Antibody Fv variants against an MmcQ-like protein

The site on this MmcQ-like protein from Alphaproteobacteria poses a mixed chemical problem. Its loops and strands set aromatic and aliphatic side chains among several lysines, so a binder has to cover greasy surface while leaving charged and polar groups with either a partner or access to water. Every structure and binding effect described here is computed, and however plausible, none has been measured.

Target sequence: MDRDAVKTICEVLPGAEVSDPFGGGHDVWKVGGKIFAIVGAMDQGVSVKTADVDFAAMMIEAGDAIKAPYLHRSWVLLPWSAPDALIRDRIEISYDIIRGGLTKKARAALPPRG

Starting Fv: VH: QVQLQESGPGLVKPSETLSLTCTVSGFSLEDAELHWVRQAPGKGLEWLGVIFLQDDKDYNTPFTSRLTISVDTSKNQFSLKLSSVTAADTAVYYCARSNLMPIDHWGQGTLVTVSS VL: EIVLTQSPDFQSVTPKEKVTITCRASQSVLNLLHWYQQKPDQSPKLLIKHGTTLVSGIPSRFSGSGSGTDFTLTINSLEAEDAATYYCQQMYEPPYTFGQGTKLEIK

Predicted structure:
């Protein structure tokens, strides 16, 4: 999996947008103005939100992910060596977590979740 | 172009709440991690807490019961409230930001003195 | 909590000399260790990020080395304007602790 594959996954998610607000080579993917996936400038993998700190810790302990630099402990970094299916699934889960946390008004302004 | 500016009262009485505001320009608050750091006179830097990009927060352990950090994106501001202050809370308070990278921009700092 | 221990606490130095400051972490912080310079009555200024990467606009006499637990800041050919207090900071996990600082003075 690489940065372009992540783009292919993210760009079909309803209302997903990408930017580089830092100017340093980050792909920052947002839904409703909130970040759900990041490919960092160091290009080590994709950082995604998990359900909570305990779930993130479990993934790291199991060797499925590593600590996401500079992000809250509920985020993990999926290295490019991780299975493609895991990366795809965790991106979609992160998107749904973030979309679900938006206000009703913000969520209503987005295309439907198909 | 990135600027951060702390503001608030320079003098706070013991047992009261210290309230500070950081006003920012040149970047979007929604795209940065926002930190508070303090420095007692003649002492080193002490990290107080952060608001991450998803509004999740972490506070330094001694401050978890007294410290609140919050954001008001409509005003380009984030703030600190520290309750039940004592003379030990006398310090220069800095706001700072990071962008999925180390802290790269700091405010000028504001001295808060806790005295009766 | 990750404790960072700097050495030395204080050093009086002559211009043009090489200065070495160390920072030791109580556990590995990978490369998520950063160096700051703070001049009297000023805000800290980022010098080195990720242990070794010189920040744009910082003079090339500054360099950083190390990873894991042992890190070094080096000033080759010290200049008078380098008199300051230097701090390391880890951003591996909150609390994002600082070292106690190293004060450099000019002889």
């Amino acid at each position: 999996m690489d940065r372009d594959a992540v783009k292919t996954i993210c760009e079909v998610l309803p209302g997903a947008e990408v930017s580089d607000p830092f100017g340093g080579g980050h792909d920052v993917w947002k839904v409703g103005g909130k970040i759900f996936a990041i490919v960092g400038a160091m290009d080590q993998g994709v950082s995604v939100k998990t359900a909570d700190v305990d779930f993130a810790a479990m993934m790291i302990e199991a060797g499925d992910a590593i600590k996401a630099p500079y992000l809250h402990r509920s985020w993990v970094l999926l290295p490019w060596s991780a299975p493609d299916a895991l990366i795809r699934d965790r991106i979609e889960i992160s998107y749904d977590i973030i979309r679900g946390g938006l206000t009703k008004k913000a969520r209503a302004a987005l295309p439907p979740r198909g | 172009q990135v600027q951060l500016q702390e503001s608030g009262p320079g003098l706070v009485k013991p047992s009261e709440t210290l309230s500070l505001t950081c006003t920012v320009s040149g970047f979007s608050l929604e795209d940065a991690e926002l930190h508070w750091v303090r420095q007692a006179p003649g002492k080193g830097l002490e990290w107080l807490g952060v608001i991450f990009l998803q509004d999740d927060k972490d506070y330094n352990t001694p401050f978890t019961s007294r410290l609140t950090i919050s954001v008001d994106t409509s005003k380009n501001q984030f703030s600190l409230k520290l309750s039940s202050v004592t003379a030990a809370d006398t310090a220069v308070y800095y706001c700072a930001r990071s962008n999925l990278m180390p802290i790269d921009h700091w405010g000028q700092g504001t001295l808060v003195t806790v005295s009766s | 909590e990750i404790v960072l221990t700097q050495s030395p606490d204080f050093q009086s130095v002559t211009p043009k000399e090489k200065v070495t400051i160390t920072c030791r972490a109580s556990q590995s912080v990978l490369n998520l260790l950063h160096w700051y310079q703070q001049k009297p009555d000023q805000s800290p200024k980022l010098l080195i990020k990720h242990g070794t990467t010189l920040v744009s606009g910082i003079p090339s006499r500054f360099s950083g080395s190390g990873s894991g637990t042992d890190f070094t800041l080096t000033i080759n050919s010290l200049e008078a304007e380098d008199a300051a207090t230097y701090y390391c900071q880890q951003m591996y996990e909150p609390p994002y602790t600082f070292g106690q600082g190293t004060k450099l003075e000019i002889k």

HC and LC mark residues of the antibody's heavy and light chains, each numbered sequentially along the sequence shown. Each mutant is compared with the baseline, meaning the best design up to that point, which at first is the starting Fv.

With LC His50 to Tyr, predicted binding to the target drops sharply. The histidine, in CDR-L2, forms a hydrogen bond with target Tyr70. The incoming tyrosine packs against the same residue but does not keep the bond. The likely reading is that this spot needs a compact polar partner for Tyr70, and that contact from a longer ring is a poor substitute. The baseline keeps its histidine.

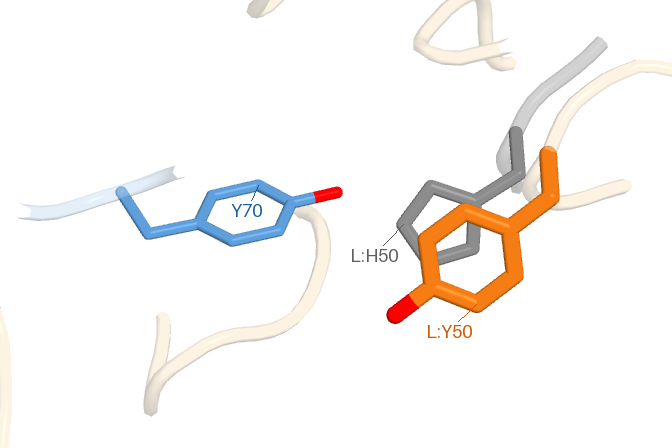
LC His50 to Tyr beside target Tyr70, with the old side chain in gray, the new one in orange and the target in blue. The close-ups each come from a single predicted structure, whose polar contacts are dashed; the text follows the consensus of the predictions, so the two can differ.

The mutant with HC Leu100 to Pro should bind less avidly than the baseline. From CDR-H3, the leucine reaches a largely hydrophobic patch formed by target Phe22, His26, Ile38 and Leu71. Proline retains Phe22 and Leu71 but falls short of the others, and HC Phe52 also loses its contact with target Tyr70. Shorter reach probably accounts for the loss, and proline's restricted backbone may add to it. Leucine stays.

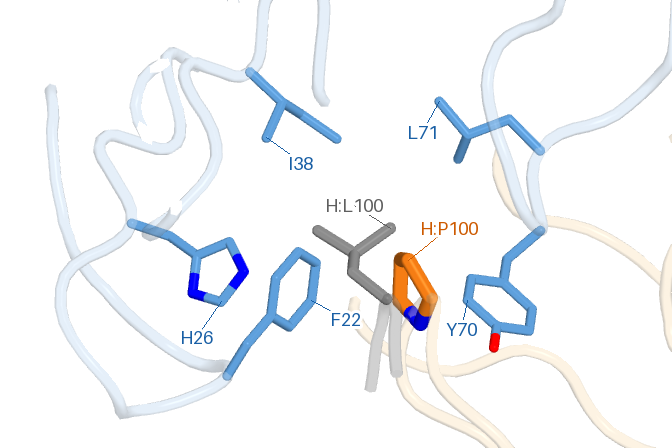
HC Leu100 to Pro, with target Phe22, His26, Ile38, Tyr70 and Leu71.

On the computed evidence, HC Asn99 to Arg is a gain for binding. The asparagine in CDR-H3 simply rests against target Phe22. Arginine preserves that contact and adds a hydrogen bond to the backbone of target Pro21. Its long aliphatic stem can lie along a ring while its tip donates to a carbonyl oxygen, which plausibly explains the improvement. HC Arg99 becomes part of the baseline.

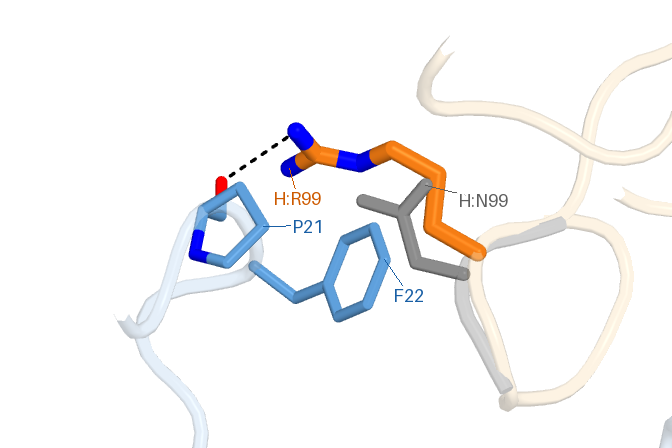
HC Asn99 to Arg, with target Pro21 and Phe22.

Mutating HC Pro102 to Met lowers modelled binding by a large margin. This CDR-H3 proline sits against target Tyr70, whereas methionine finds no lasting contact with the target. The surrounding interface shifts too: HC Phe52 leaves target Tyr70 and Leu71, and HC Gln54 leaves target Lys34. New contacts appear from HC Glu30 to target Gly33 and from HC Leu100 to target Tyr70, along with a backbone hydrogen bond between HC Leu53 and target Lys34, but they do not compensate. The proline may hold the loop in a shape that its neighbours depend on, and it is retained.

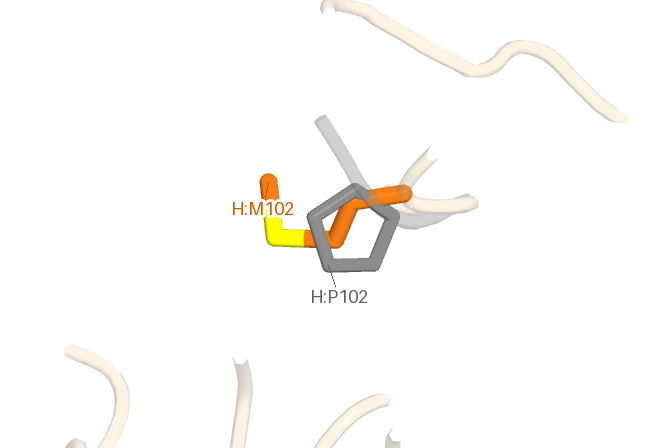
HC Pro102 to Met, with the old binder laid onto the new pose and no target residue near enough to draw.

The Fv carrying LC Glu93 to Asp is expected to bind about as avidly as the baseline. Glutamate at this CDR-L3 position lies against target Lys67. Aspartate keeps that contact and forms salt bridges with target Lys67 and Arg73, while LC Pro94 gains a backbone hydrogen bond to the same arginine. The added contacts bring no clear benefit, perhaps because exposed charges give up about as much in hydration as they recover by pairing. The mutation is not carried forward.

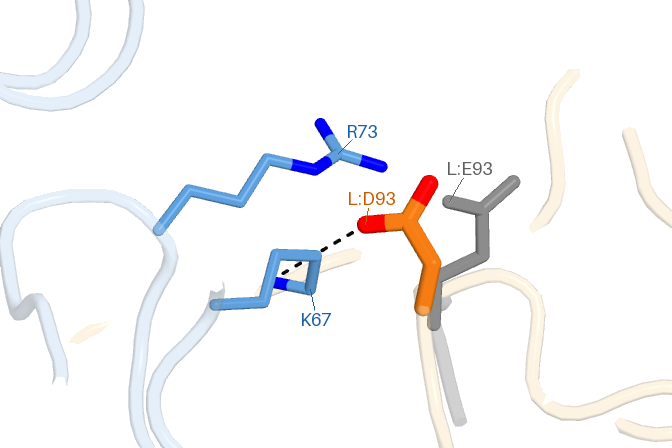
LC Glu93 to Asp, with target Lys67 and Arg73.

As predicted, the effect of LC Asn31 to Gly on binding is negligible. The asparagine in CDR-L1 only grazes target Met42, and glycine has no persistent contact at all. The side chain seems to contribute little that its removal could cost. The baseline is unchanged.

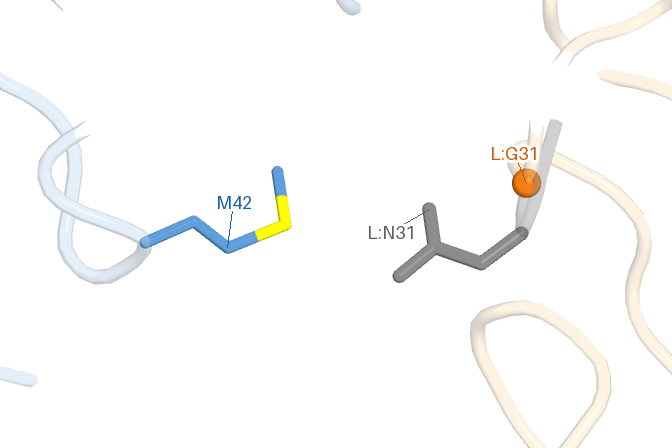
LC Asn31 to Gly, with target Met42.

With HC Arg99 to Trp, computed binding falls. Tryptophan spreads over target Pro21, Phe22 and Ile35 but gives up the hydrogen bond to the Pro21 backbone. Nearby packing suffers as well, with HC Phe52 parting from target Tyr70, HC Leu100 from target Phe22, and HC Met101 from target His26. The bulky ring appears to win its own contacts at the expense of a polar anchor and of its neighbours' fit. Arginine remains in place.

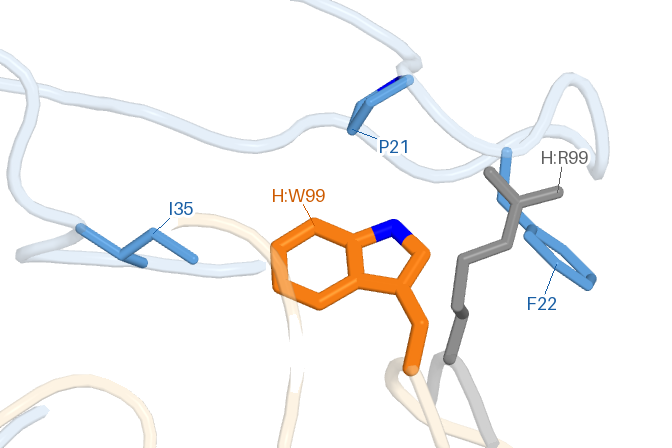
HC Arg99 to Trp, with target Pro21, Phe22 and Ile35.

The mutant with HC Arg99 to Ile should hold the target less tightly than the baseline does. Isoleucine still meets target Phe22, and HC Gln54 picks up contact with target Ile98, but a hydrocarbon side chain cannot bond to the backbone of target Pro21. Asparagine, tryptophan and isoleucine all touch Phe22 and all rank below arginine, which points to that hydrogen bond as the distinguishing feature. The baseline keeps arginine.

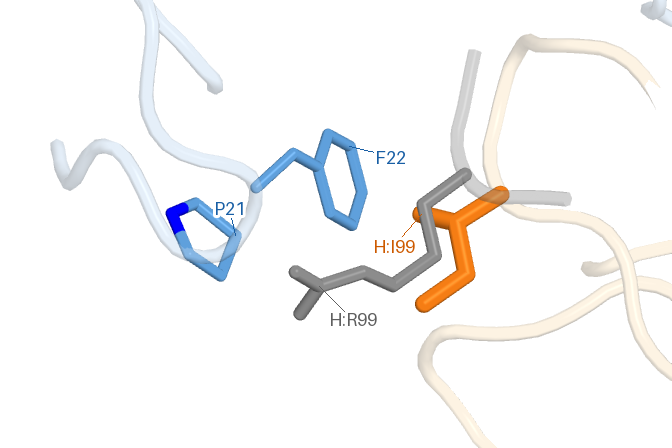
HC Arg99 to Ile, with target Pro21 and Phe22.

Judged by the prediction, HC Leu100 to Arg is a loss for binding. Arginine maintains contact with target Phe22, Ile38 and Leu71 and adds a hydrogen bond to the backbone of target Pro69. However, both this position and HC Met101 lose target His26, and HC Phe52 comes away from target Tyr70. Placing a charge in a mostly nonpolar patch probably costs more than the new bond returns. Leucine, which outranks both proline and arginine here, is kept.

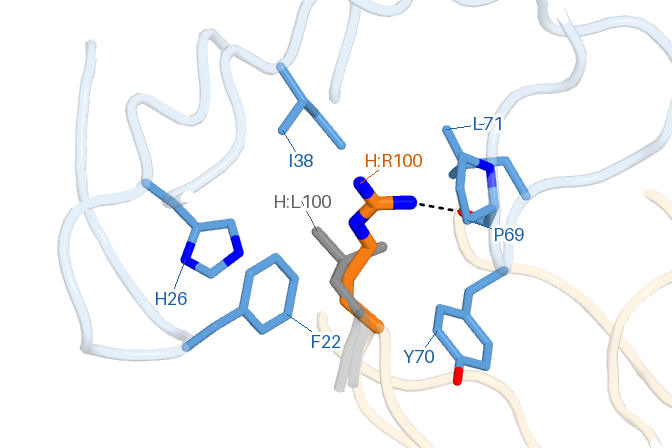
HC Leu100 to Arg, with target Phe22, His26, Ile38, Pro69, Tyr70 and Leu71.

Changing LC Leu32 to His weakens predicted binding. The leucine in CDR-L1 covers target Pro69 and Tyr70, and histidine does the same while adding a hydrogen bond to Tyr70. The contacts alone do not explain the decline. One possibility is that the tyrosine, already bonded to LC His34 and His50, gains little from another polar partner that must shed water to reach it. Leucine is retained.

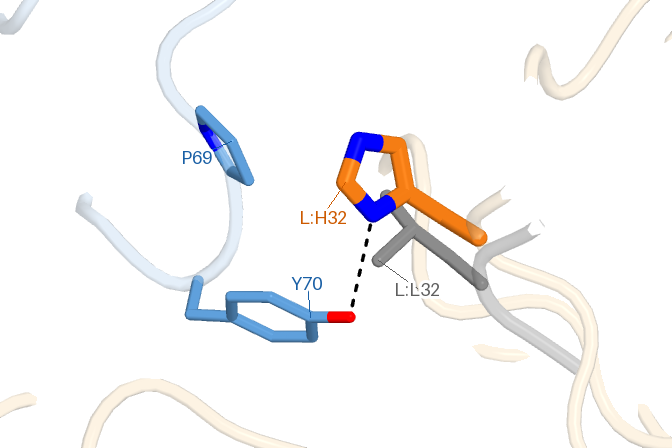
LC Leu32 to His, with target Pro69 and Tyr70.

The Fv with HC Gln54 to Asn is expected to bind more avidly than the baseline. At this CDR-H2 position, both amides lie against target Lys34 and Ile35 and hydrogen-bond to the Ile35 backbone. The differences arise elsewhere: HC Asp55 gains a salt bridge with target Lys34 and HC Asp31 gains contact with target Pro21, while HC Met101 loses target His26. Making the same bond with a shorter side chain may let the loop settle where its neighbouring aspartate can reach the lysine. HC Asn54 joins HC Arg99 in the baseline.

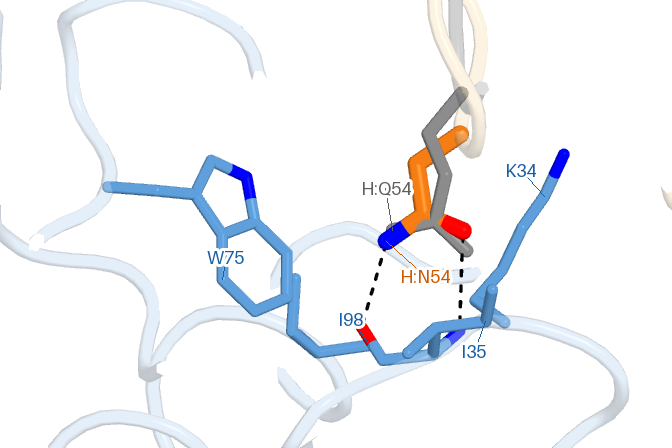
HC Gln54 to Asn, with target Lys34, Ile35, Trp75 and Ile98.

In the modelled complex, HC Lys57 to Phe makes no real difference to binding. Lysine and phenylalanine each just brush target His72 from CDR-H2. Exchanging a charge for an aromatic ring is a large chemical change, but the position seems too peripheral for the target to register it. The lysine stays.

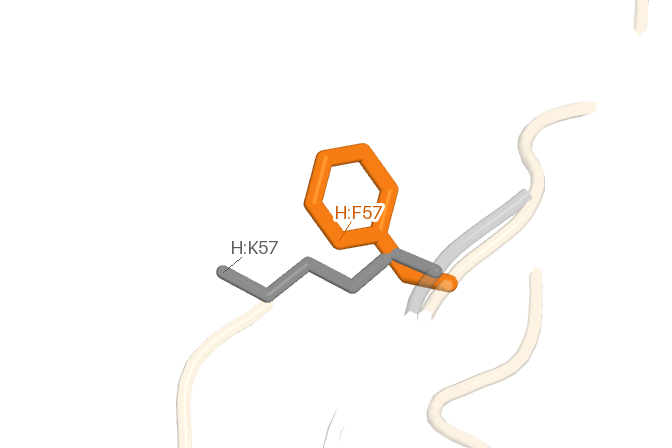
HC Lys57 to Phe, with no target residue near enough to draw.

With HC Met101 to Gly, predicted binding rises. In the current baseline this CDR-H3 methionine has only a glancing contact with target Tyr70, and the same is true of glycine. No contact is gained, and LC Leu32 loses target Pro69, so the contacts do not account for the improvement. Glycine may relieve crowding or allow a more comfortable backbone turn next to HC Leu100, though both ideas are conjecture. HC Gly101 is carried forward.

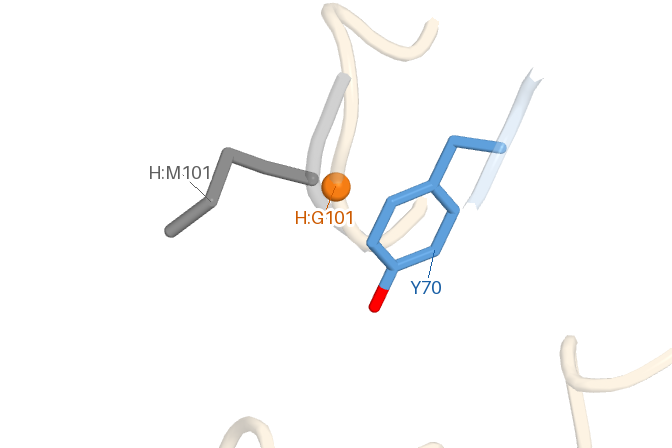
HC Met101 to Gly, with target Tyr70.

The mutant with LC Leu30 to Gly should bind about as well as the baseline. Neither residue makes sustained contact with the target from this CDR-L1 position, which fits the neutral result. Trimming an unengaged side chain is evidently not always a benefit, and the mutation is left out.

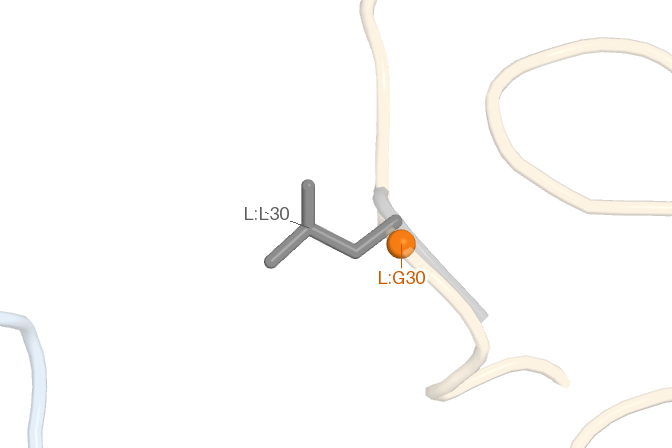
LC Leu30 to Gly, with no target residue close enough to show.

By computation, HC Asp56 to Gln is neutral for binding. The aspartate in CDR-H2 forms a salt bridge with target Lys49 and rests on target His72. Glutamine keeps the packing and exchanges the salt bridge for hydrogen bonds to target His72 and Ser74. The alternative polar arrangements appear to be worth about the same, and the baseline keeps aspartate.

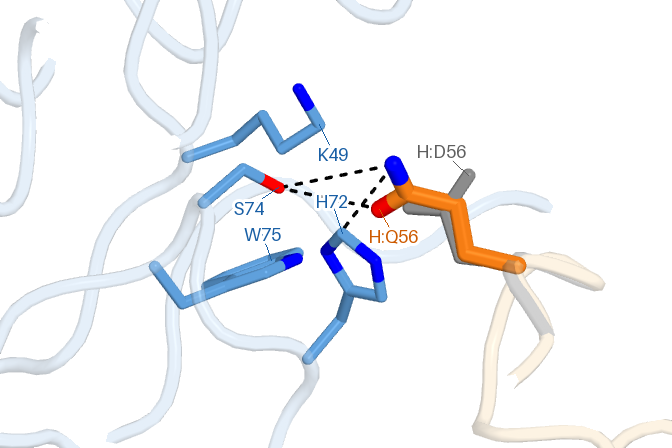
HC Asp56 to Gln, with target Lys49, His72, Ser74 and Trp75.

Mutating HC Glu33 to Phe reduces modelled binding. The glutamate in CDR-H1 hardly reaches target Tyr70, while phenylalanine packs against both Tyr70 and Leu71. As it does so, HC Phe52 loses target Tyr70, and HC Asn54 loses its packing with target Lys34 and Ile35. The new ring probably competes for surface that CDR-H2 already covers and unsettles that loop. Glutamate is retained.

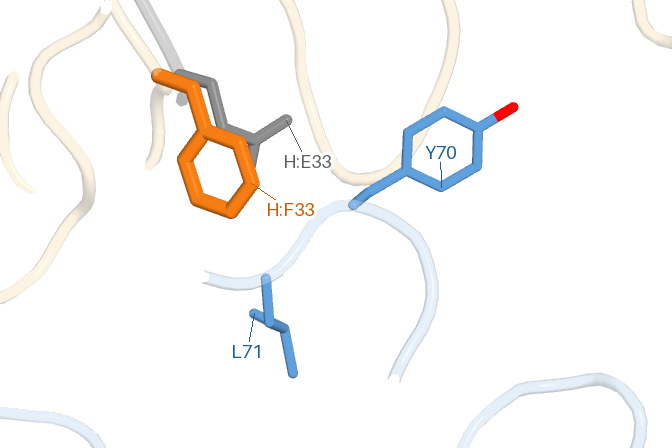
HC Glu33 to Phe, with target Tyr70 and Leu71.

The best design of the series combines HC Gln54 to Asn, HC Asn99 to Arg and HC Met101 to Gly with an unchanged light chain. It is predicted to bind far better than the starting Fv, and its interface is modelled with confidence.

Final Fv: VH: QVQLQESGPGLVKPSETLSLTCTVSGFSLEDAELHWVRQAPGKGLEWLGVIFLNDDKDYNTPFTSRLTISVDTSKNQFSLKLSSVTAADTAVYYCARSRLGPIDHWGQGTLVTVSS VL: EIVLTQSPDFQSVTPKEKVTITCRASQSVLNLLHWYQQKPDQSPKLLIKHGTTLVSGIPSRFSGSGSGTDFTLTINSLEAEDAATYYCQQMYEPPYTFGQGTKLEIK

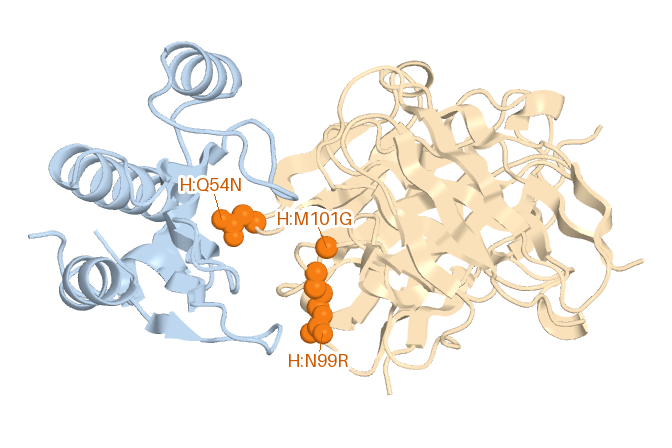
The whole final complex, with the target in pale blue, the binder in pale orange and the side chains that differ from the start as orange spheres.

The predictions favor a binder that surrounds target Tyr70 with a particular mix of partners. LC His34 and His50 supply hydrogen bonds, while LC Leu32, LC Met91 and HC Phe52 supply nonpolar packing, with the phenylalanine extending to target Leu71 and His72. In CDR-H3, the preferred residues are a long hydrogen-bond donor, arginine, at HC 99 for the backbone of target Pro21, an aliphatic leucine at HC 100 for target Phe22, Ile38 and Leu71, and then glycine and proline at HC 101 and 102, probably for loop shape.

Along the target's strands, the predictions favor a short amide at HC 54 bonding to the backbone of target Ile35, with HC Leu53 packed alongside. HC Asp31, Asp55 and Asp56 pair with target Lys30, Lys34 and Lys49 respectively, although glutamine serves about equally at HC 56. The substitutions tried at LC 30, 31 and 93 and at HC 57 make little predicted difference.

The changes to avoid above all are tyrosine at LC 50 and methionine at HC 102. The predictions also disfavor hydrophobic replacements at HC 99, proline or a positive charge at HC 100, histidine at LC 32 and a bulky ring at HC 33. Every mutant that separates HC Phe52 from target Tyr70 ranks below its baseline, so any new contact is best weighed against the packing it displaces.